Changing a nanobody against a TRASH domain-containing protein

The target is a TRASH domain-containing protein from Actinomycetes: MLLIEIAHPEDTLDDNDHQVLSNSIVDLFLAPDGHAEETDQRARTTTHIAFRELRNWRTGHGTPPKDAAPPMILTVTVPEAWRAEAGRTFIGLLRTAVQRLDTARDWKRERGTLWVRVDGVPDGDIGLDGRPATSEDVLDFLTEDFRAAQASGTTTPAPEGKLIDPVCGMTVADRGNAVTIVHNGVRLGFCAHGCRNSYAQRHGIPVPGDDPRSATTPRSSRSSTNTPS

The starting nanobody, numbered sequentially like the target: QVQLVESGGGVVQPGRSLRLSCAASGFTSRNYTDGWYRQAPGKQRELVASIFSGSGDTNYADSVKGRFTISRDNSKNTMYLQMNSLKPEDTAVYYCARQGFHVALGQDGPIYWGQGTQVTVSS

A model of the two together, with the target as the first chain:
């Protein structure tokens, strides 16, 4: 789930600005990137973007100027596991969406006027259709239609030299750096450790404990996750 | 097939420059972080510079700030590391890396590494 709220002063963004920003967020967060179509459609269903137009917005300098890029506070609410895994990525993508708006309006944004917050919701505190849910339940919801299509034999077979992630439907390279397990003599590939761990838990497969990585993990504004192998 | 191919390493004298290139192919994700790492003999691999695909935001190790510049050419799917004012301490094998992420599922992908290119700074 991606719950995105965009707060800005009233009368500073019009309907076209809202459309540009929401379309940019959908493009950046939900563009097809190799997942199964069924998984991509579910991700769209669980993504909500809303605007909060607030009266009497003040900064430490008083009332913001109306002839410049307005101050904005963006909040993305996700499962805590997603915040921990990819919170810096969400910040970067939301900044990119605002940059697209500023470019469309020919705005030079003052430093300190754009704030992004990533809120992680603990397991059991997520209400999915009125029921307590974990981050794993959210992943199961996202992947349900693909898994049903796979069980009925209606999915496309993997291309030669590639594997299909049995959880989300993403095509992955069958290379030595792929996230894999062997189950019942079959080599399975996964797009990420989250999908591998979900599959392993569902099938009672032991996954080796995460190791400190043998090389330094990339440092960037998008992620600090250590990748076990 | 996903592939990262480095070029541009070599032997240079202190104070000179090199430009490293990393050509990427076969990747399907639109959202990723590209980076340069280095590993000197007997030391751990360390981040030198990174660039985010979305915003173009960059990050640098303190030891290279002001001397090294990371950039990207999206039309060639190639990232660069311009290394100016090279020092003997910059001698290492330099690796490019890409880490994708699966934003719709809230997950980072695996890190893909290049084969490495040697940079030697000596008189």
């Amino acid at each position: 789930m991606l719950l995105i709220e965009i707060a800005h002063p009233e009368d500073t963004l019009d309907d076209n600005d809202h459309q540009v920003l929401s379309n940019s967020i959908v493009d950046l967060f939900l563009a097809p990137d190799g997942h199964a179509e069924e998984t991509d459609q579910r991700a769209r269903t669980t993504t909500h973007i809303a605007f909060r137009e607030l009266r009497n917005w003040r900064t430490g300098h008083g009332t913001p100027p109306k002839d410049a890029a307005p101050p904005m506070i963006l909040t993305v609410t996700v499962p805590e596991a997603w915040r921990a895994e990819a919170g810096r990525t969400f910040i970067g993508l939301l900044r990119t969406a605002v940059q697209r708006l500023d470019t469309a309006r020919d705005w030079k944004r003052e430093r300190g006027t754009l704030w992004v917050r990533v809120d992680g919701v603990p397991d059991g505190d997520i209400g999915l259709d009125g029921r307590p849910a974990t981050s794993e339940d959210v992943l199961d919801f996202l992947t349900e239609d693909f898994r049903a299509a796979q069980a009925s034999g209606t999915t496309t077979p993997a291309p030669e030299g590639k594997l299909i992630d049995p959880v989300c439907g993403m095509t992955v390279a069958d290379r030595g750096n792929a996230v894999t397990i062997v189950h019942n003599g079959v080599r399975l590939g996964f797009c990420a450790h989250g999908c591998r761990n979900s599959y392993a838990q569902r099938h009672g497969i032991p996954v080796p404990g995460d190791d400190p990585r043998s090389a330094t993990t990339p440092r960037s504004s998008r992620s600090s996750t250590n990748t076990p192998s | 097939q996903v592939q990262l191919v480095e070029s541009g390493g070599g032997v240079v004298q202190p104070g000179r420059s090199l430009r490293l290139s990393c050509a990427a192919s076969g990747f399907t994700s639109r959202n990723y972080t590209d980076g340069w790492y280095r590993q000197a003999p007997g030391k751990q691999r360390e981040l030198v510079a990174s660039i985010f695909s979305g915003s173009g935001d960059t990050n640098y190790a303190d030891s290279v700030k002001g001397r090294f510049t990371i950039s990207r050419d999206n039309s060639k799917n190639t990232m660069y590391l311009q290394m100016n004012s090279l020092k003997p301490e910059d001698t290492a094998v330099y690796y490019c890396a890409r880490q994708g992420f699966h934003v719709a599922l809230g997950q980072d992908g695996p890190i893909y590494w290049g084969q490495g290119t040697q940079v030697t700074v000596s008189s």

Every structure and binding effect described here is a computed prediction, not a measurement.

Step 1. What happens when V103L and I111Q are made in CDR3 of the starting nanobody, the first template? Prediction: The variant greatly underperforms in silico, and the template stays. Binder V103 sits against target F29, F90 and L93, while I111 only grazes target N177, T217 and P218. The variant cannot be placed reliably, so its contacts are unknown. Leucine may be too long for this hydrophobic patch, though its effect cannot be separated from that of I111Q.

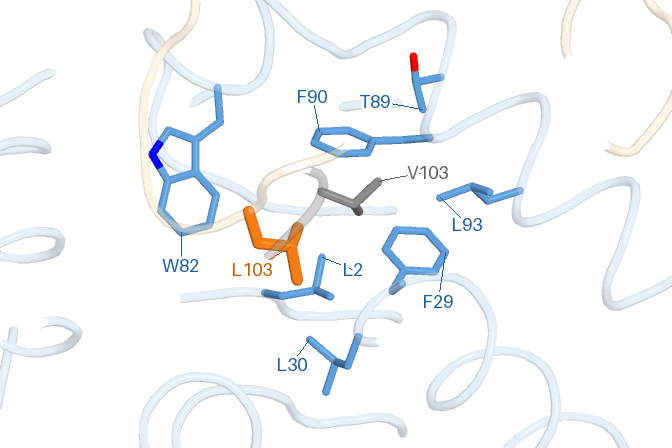
V103L near target F29, F90 and L93, with the old side chain gray, the new one orange and target residues blue. Each close-up shows one of several predicted models, with close polar atoms joined by dashes; the text counts only contacts that most of the models share.

Step 2. How does the template respond to Y32W, S55R and F101L, one change in each CDR? Prediction: The set is predicted to be very harmful and is dropped. In the template, Y32 has no lasting target contact, the S55 backbone hydrogen-bonds to target T96, and F101 rests on target T89. No dependable complex emerges afterward. An arginine near target R95 could bring charge repulsion, one possible cause among several.

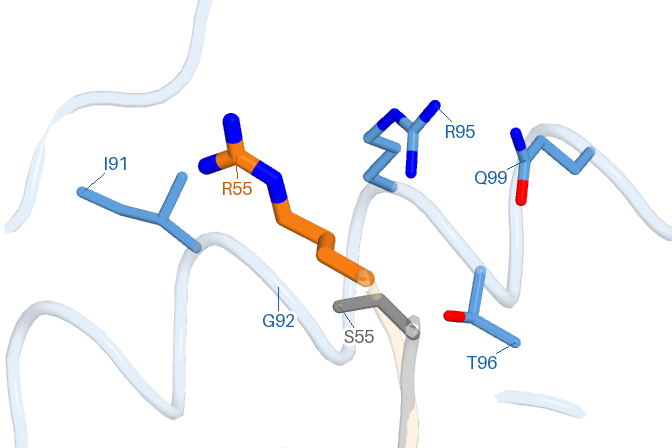
S55R beside target G92, R95 and T96.

Step 3. What do L105W, G106T and G109T do in CDR3? Prediction: Predicted binding is much weaker, so the template stands. Binder L105 nestles among target H35, L139, L142 and C168, while both glycines touch the target only lightly. The variant has no clear binding position. Tryptophan may overfill the leucine's site, and branched threonines may restrict backbone shapes that glycine allows.

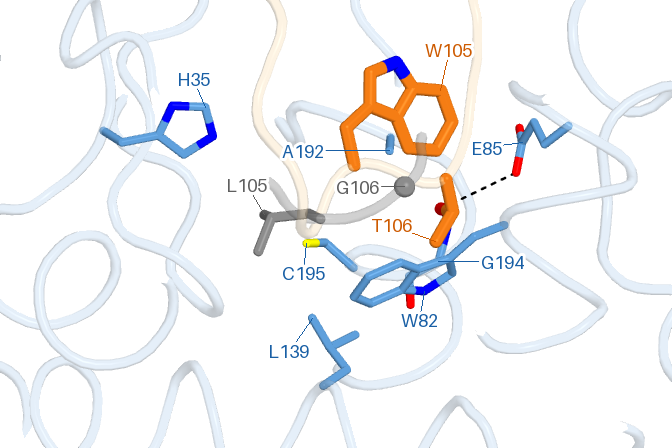
L105W and G106T with target H35, W82, E85 and L139.

Step 4. What follows from the adjacent CDR3 changes A104K and L105N? Prediction: The pair underperforms badly in silico and is discarded. Binder A104 brushes target F29, L30, A43, W82 and L142, next to the site holding L105. With no trustworthy pose for the variant, a plausible reading is that these largely nonpolar surroundings cannot repay the cost of stripping water from a charge and an amide.

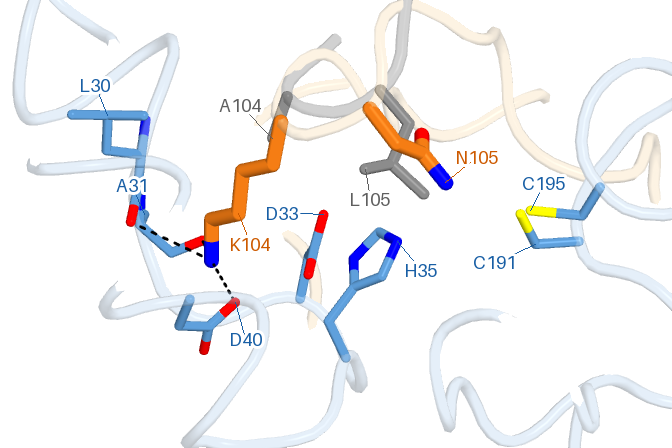
A104K and L105N near target L30, D33, H35 and D40.

Step 5. How do D57H in CDR2 and Q107Y in CDR3 fare together? Prediction: They are predicted to be strongly harmful, and neither is kept. Binder D57 forms a salt bridge with target R95. Binder Q107 lies against target A192 and G194 and hydrogen-bonds to the backbone of G194 and C195. The new contacts are uncertain, but histidine lacks the negative charge, and tyrosine is unlikely to reproduce the amide's bonding geometry.

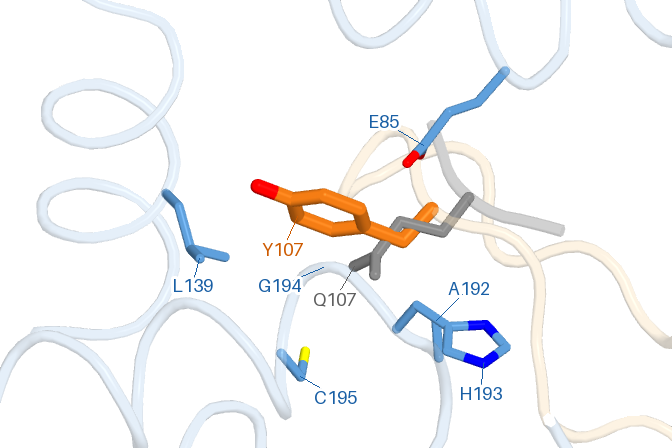
Q107Y beside target A192, H193, G194 and C195.

Step 6. What is the effect of T33D, F52L and G106S? Prediction: Modelled binding is far weaker, leaving the template in place. Binder T33 in CDR1 and F52 in CDR2 both contact target R222, and F52 also covers target G92 and L93. Binder G106 skims target W82, E85, A86 and F90. The variant finds no convincing pose, and the contacts do not reveal which change is responsible.

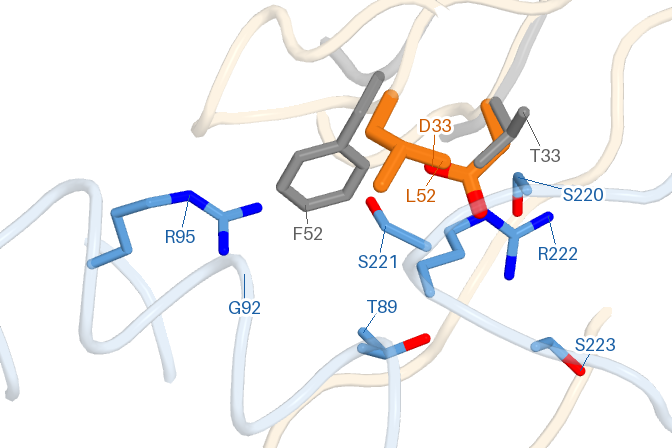
F52L and T33D laid onto the template's pose, near target T89, G92 and R222.

Step 7. What comes of adding charges through S50E, G106R and Y112D? Prediction: This design underperforms by a wide margin in silico and is set aside. Binder S50 in CDR2 has no consistent target partner, and Y112 in CDR3 just reaches target N177. The variant's placement is unresolved. Arginine at 106 may crowd the space near target W82 and F90, although either acidic change could also contribute.

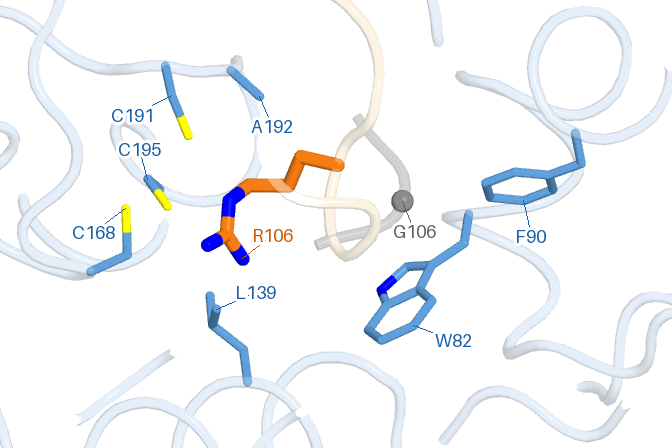
G106R among target W82, F90, L139 and C191.

Step 8. Where do Y32N and S55M leave the design? Prediction: Expected binding is weaker, and the template is retained. Binder Y32 makes no steady target contact, and S55 bonds to target T96 through its backbone, which methionine also has. The old contacts therefore explain little, and the variant gives no reliable new ones. An effect on loop shape is possible.

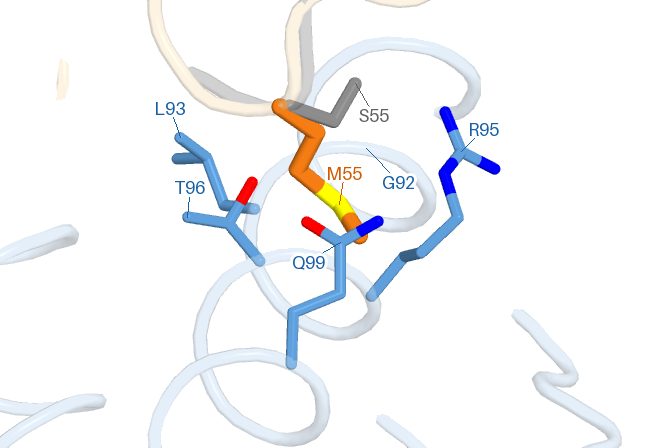
S55M laid onto the template's pose, beside target G92, R95 and T96.

Step 9. What results from F52E in CDR2 with F101I in CDR3? Prediction: The pair greatly outperforms the template in silico and becomes the new template. Where F52 lay on target G92, L93 and R222, E52 hydrogen-bonds to target T89, and I101 keeps the packing that F101 had on T89. The pose shifts: binder S55 now rests on target G92, and the L105 backbone bonds to target W82. Hydrogen bonds from binder N31 to target L28 and binder S55 to target T96 are lost. A polar partner for the T89 hydroxyl and a smaller hydrophobic neighbor may seat the loops better, but neither change is tested alone.

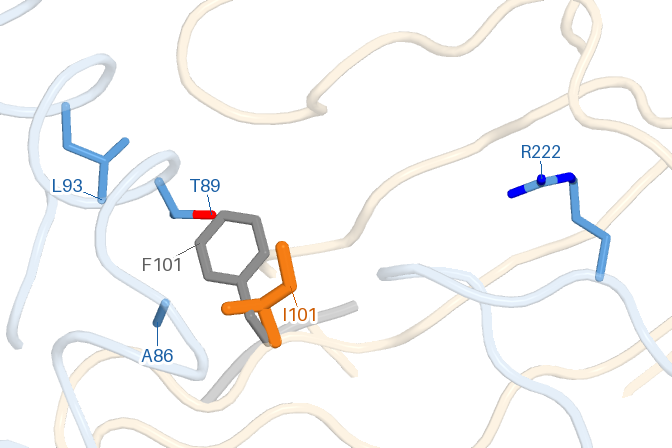
F101I with target A86, T89, L93 and R222.

Step 10. How does this template take G54A and D108F? Prediction: The pair is predicted to be harmless but brings no clear gain, so the template stays. Binder position 54 remains in faint contact with target L93. D108 sits close to the like-charged target E85 and makes a backbone hydrogen bond to it, whereas F108 lies against E85 and A86 without that bond. Relief of repulsion and the lost bond may roughly cancel.

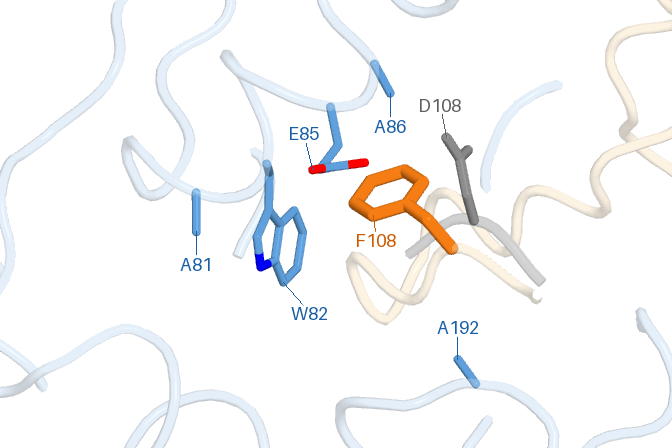
D108F beside target W82, E85 and A86.

Step 11. What if two glycines are replaced, through G54V and G106S? Prediction: The variant underperforms in silico and is not adopted. Light contacts become firmer, with V54 against target L93 and S106 against target W82. Elsewhere, binder V2 loses its packing and backbone bond with target R175, while binder R30 loses its backbone bond to target D33 and approaches the like-charged target R100. Filling small gaps here seems to cost contacts farther away.

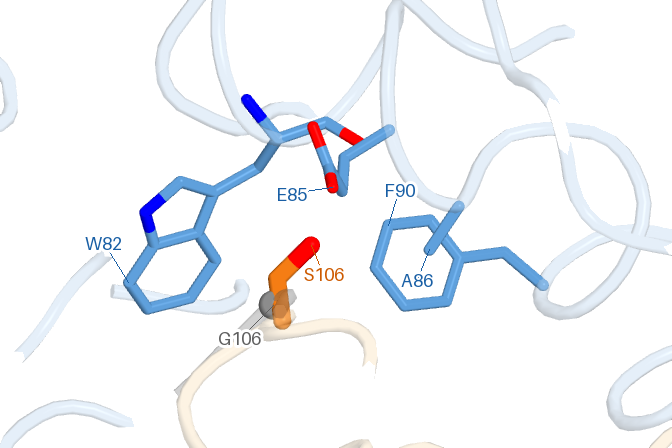
G106S near target W82, E85, A86 and F90.

Step 12. What do H102Q and L105H do to the design? Prediction: Computed binding is much weaker, and both are dropped. Binder H102 contacts target H35, M170 and C191 and bonds to the C191 backbone, while L105 occupies its mostly hydrophobic site. No well-defined complex remains. Glutamine may lose the packing of the flat ring, and a polar histidine may be a poor match for target L139 and L142.

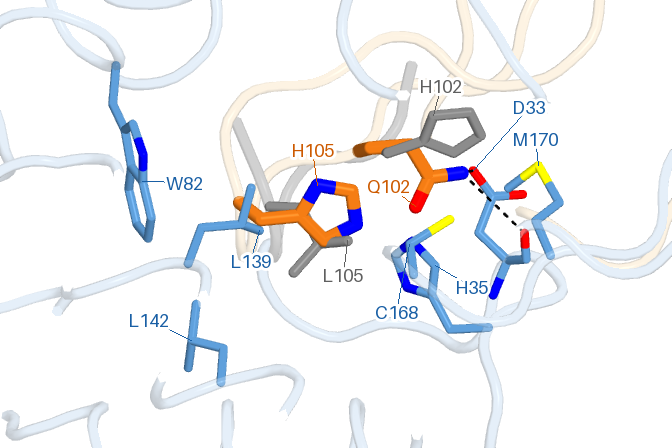
L105H and H102Q with target H35, L139, L142 and M170.

Step 13. How does S55L combined with L105I compare with the template? Prediction: The combination is predicted to be very harmful and is not carried forward. Binder position 55 moves from target G92 to R95. I105 retains the leucine's contacts except target C168. As the pose shifts, binder E52 trades its bond to target T89 for a salt bridge with target R88, and binder N31 meets T89. Binder H102 loses its bond to target C191, and V2 leaves target A173. Bulk at 55 may displace the binder, though the two changes are not separated.

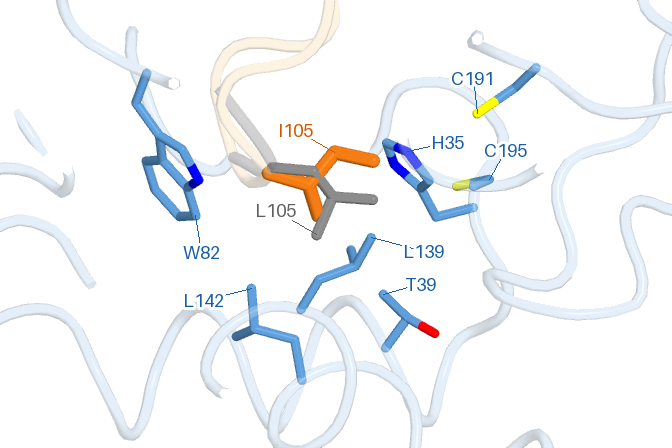
L105I among target H35, W82, L139 and L142.

Step 14. What happens with L105P and Q107G? Prediction: The design underperforms severely in silico, so the template holds. Binder L105 supplies hydrophobic packing and a backbone bond to target W82, and Q107 bonds to target G194 and C195. The variant lacks a credible pose. Proline constrains the backbone and glycine removes the side-chain amide, so both anchors are probably disturbed.

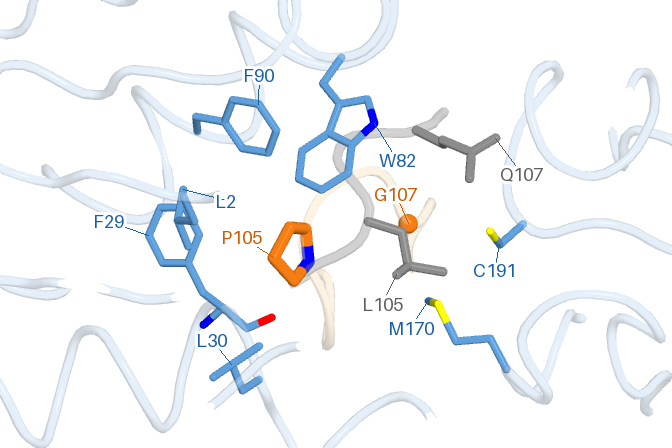
L105P and Q107G with target F29, W82, F90 and C191.

Step 15. What is the result of Q99K, L105I and D108F in CDR3? Prediction: The set is predicted to be helpful, and all three enter the template. Binder Q99 had no steady partner, but K99 forms a salt bridge with target E85, despite lying near target R222. F108 removes a negative charge beside E85 and covers target W82, E85 and A86. I105 keeps target H35, L142 and C168 but loses L139 and the bond to W82. In the shifted pose, binder Q107 gains target L139 and C191, H102 bonds to target D33 instead of C191, and I111 loses a backbone bond to target N177. Better charge matching around E85 is a plausible cause. Since L105I and D108F each appeared earlier without a gain, their accompanying changes seem to matter.

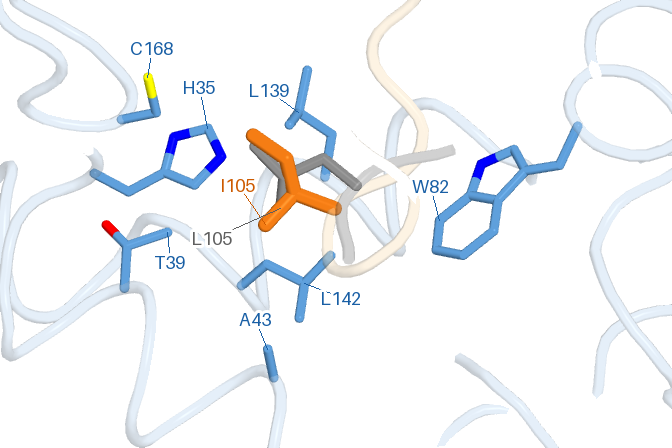
L105I beside target H35, L139, L142 and C168.

Step 16. How do N31Y and T33V in CDR1 affect the template? Prediction: Predicted binding is stronger, and both are kept. Binder N31 only brushed target L28, D33 and L93, whereas Y31 presses against L28 and L93 and hydrogen-bonds to the L28 backbone. V33, like the threonine, scarcely reaches target T89. Binder K99 adds a bond to the target E85 backbone, and I101 gains target A86. The contacts point to tyrosine, whose ring suits the leucines, though V33 may contribute.

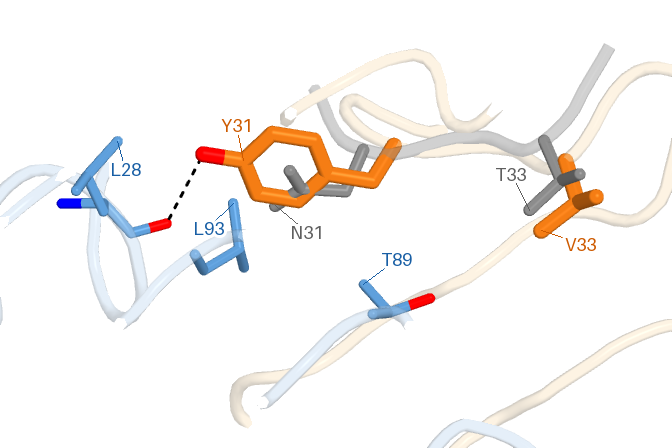
N31Y and T33V with target L28, T89 and L93.

The best design comes from step 16, carries N31Y, T33V, F52E, Q99K, F101I, L105I and D108F, and far outperforms the start in silico, with a confidently modelled interface: QVQLVESGGGVVQPGRSLRLSCAASGFTSRYYVDGWYRQAPGKQRELVASIESGSGDTNYADSVKGRFTISRDNSKNTMYLQMNSLKPEDTAVYYCARKGIHVAIGQFGPIYWGQGTQVTVSS

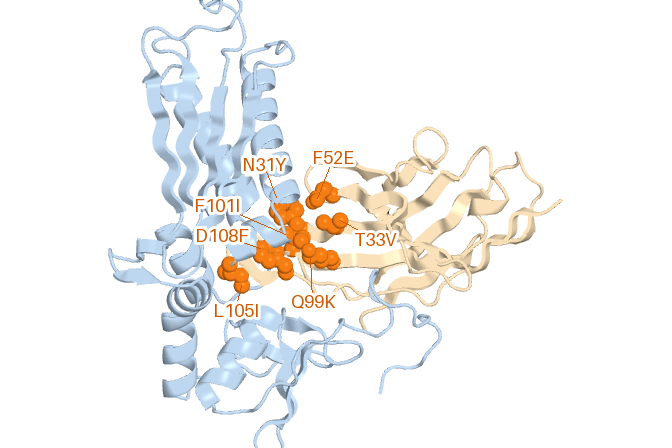
The final complex, with the target pale blue, the binder pale orange and side chains that differ from the start as orange spheres.

The predictions favor an interface centered on CDR3, with compact hydrophobic side chains: isoleucine at 101 on target A86 and T89, valine at 103 on target F29, F90 and L93, and leucine or, in a suitable setting, isoleucine at 105 by target H35, L142 and C168. Around these, they favor keeping binder H102 against target D33, M170 and C191, and Q107 bonded to the backbone of target G194 and C195. Target E85 appears best matched by lysine at 99 together with an uncharged aromatic ring at 108.

In the other loops, the predictions favor tyrosine at 31 for target L28 and L93, glutamate at 52 for target T89, and aspartate at 57 for target R95. They disfavor the designs with larger residues at 55, any tested replacement of G106, or tryptophan, proline or a polar residue at 105. Because every step combines changes, these preferences are better supported as combinations than as rules for single positions.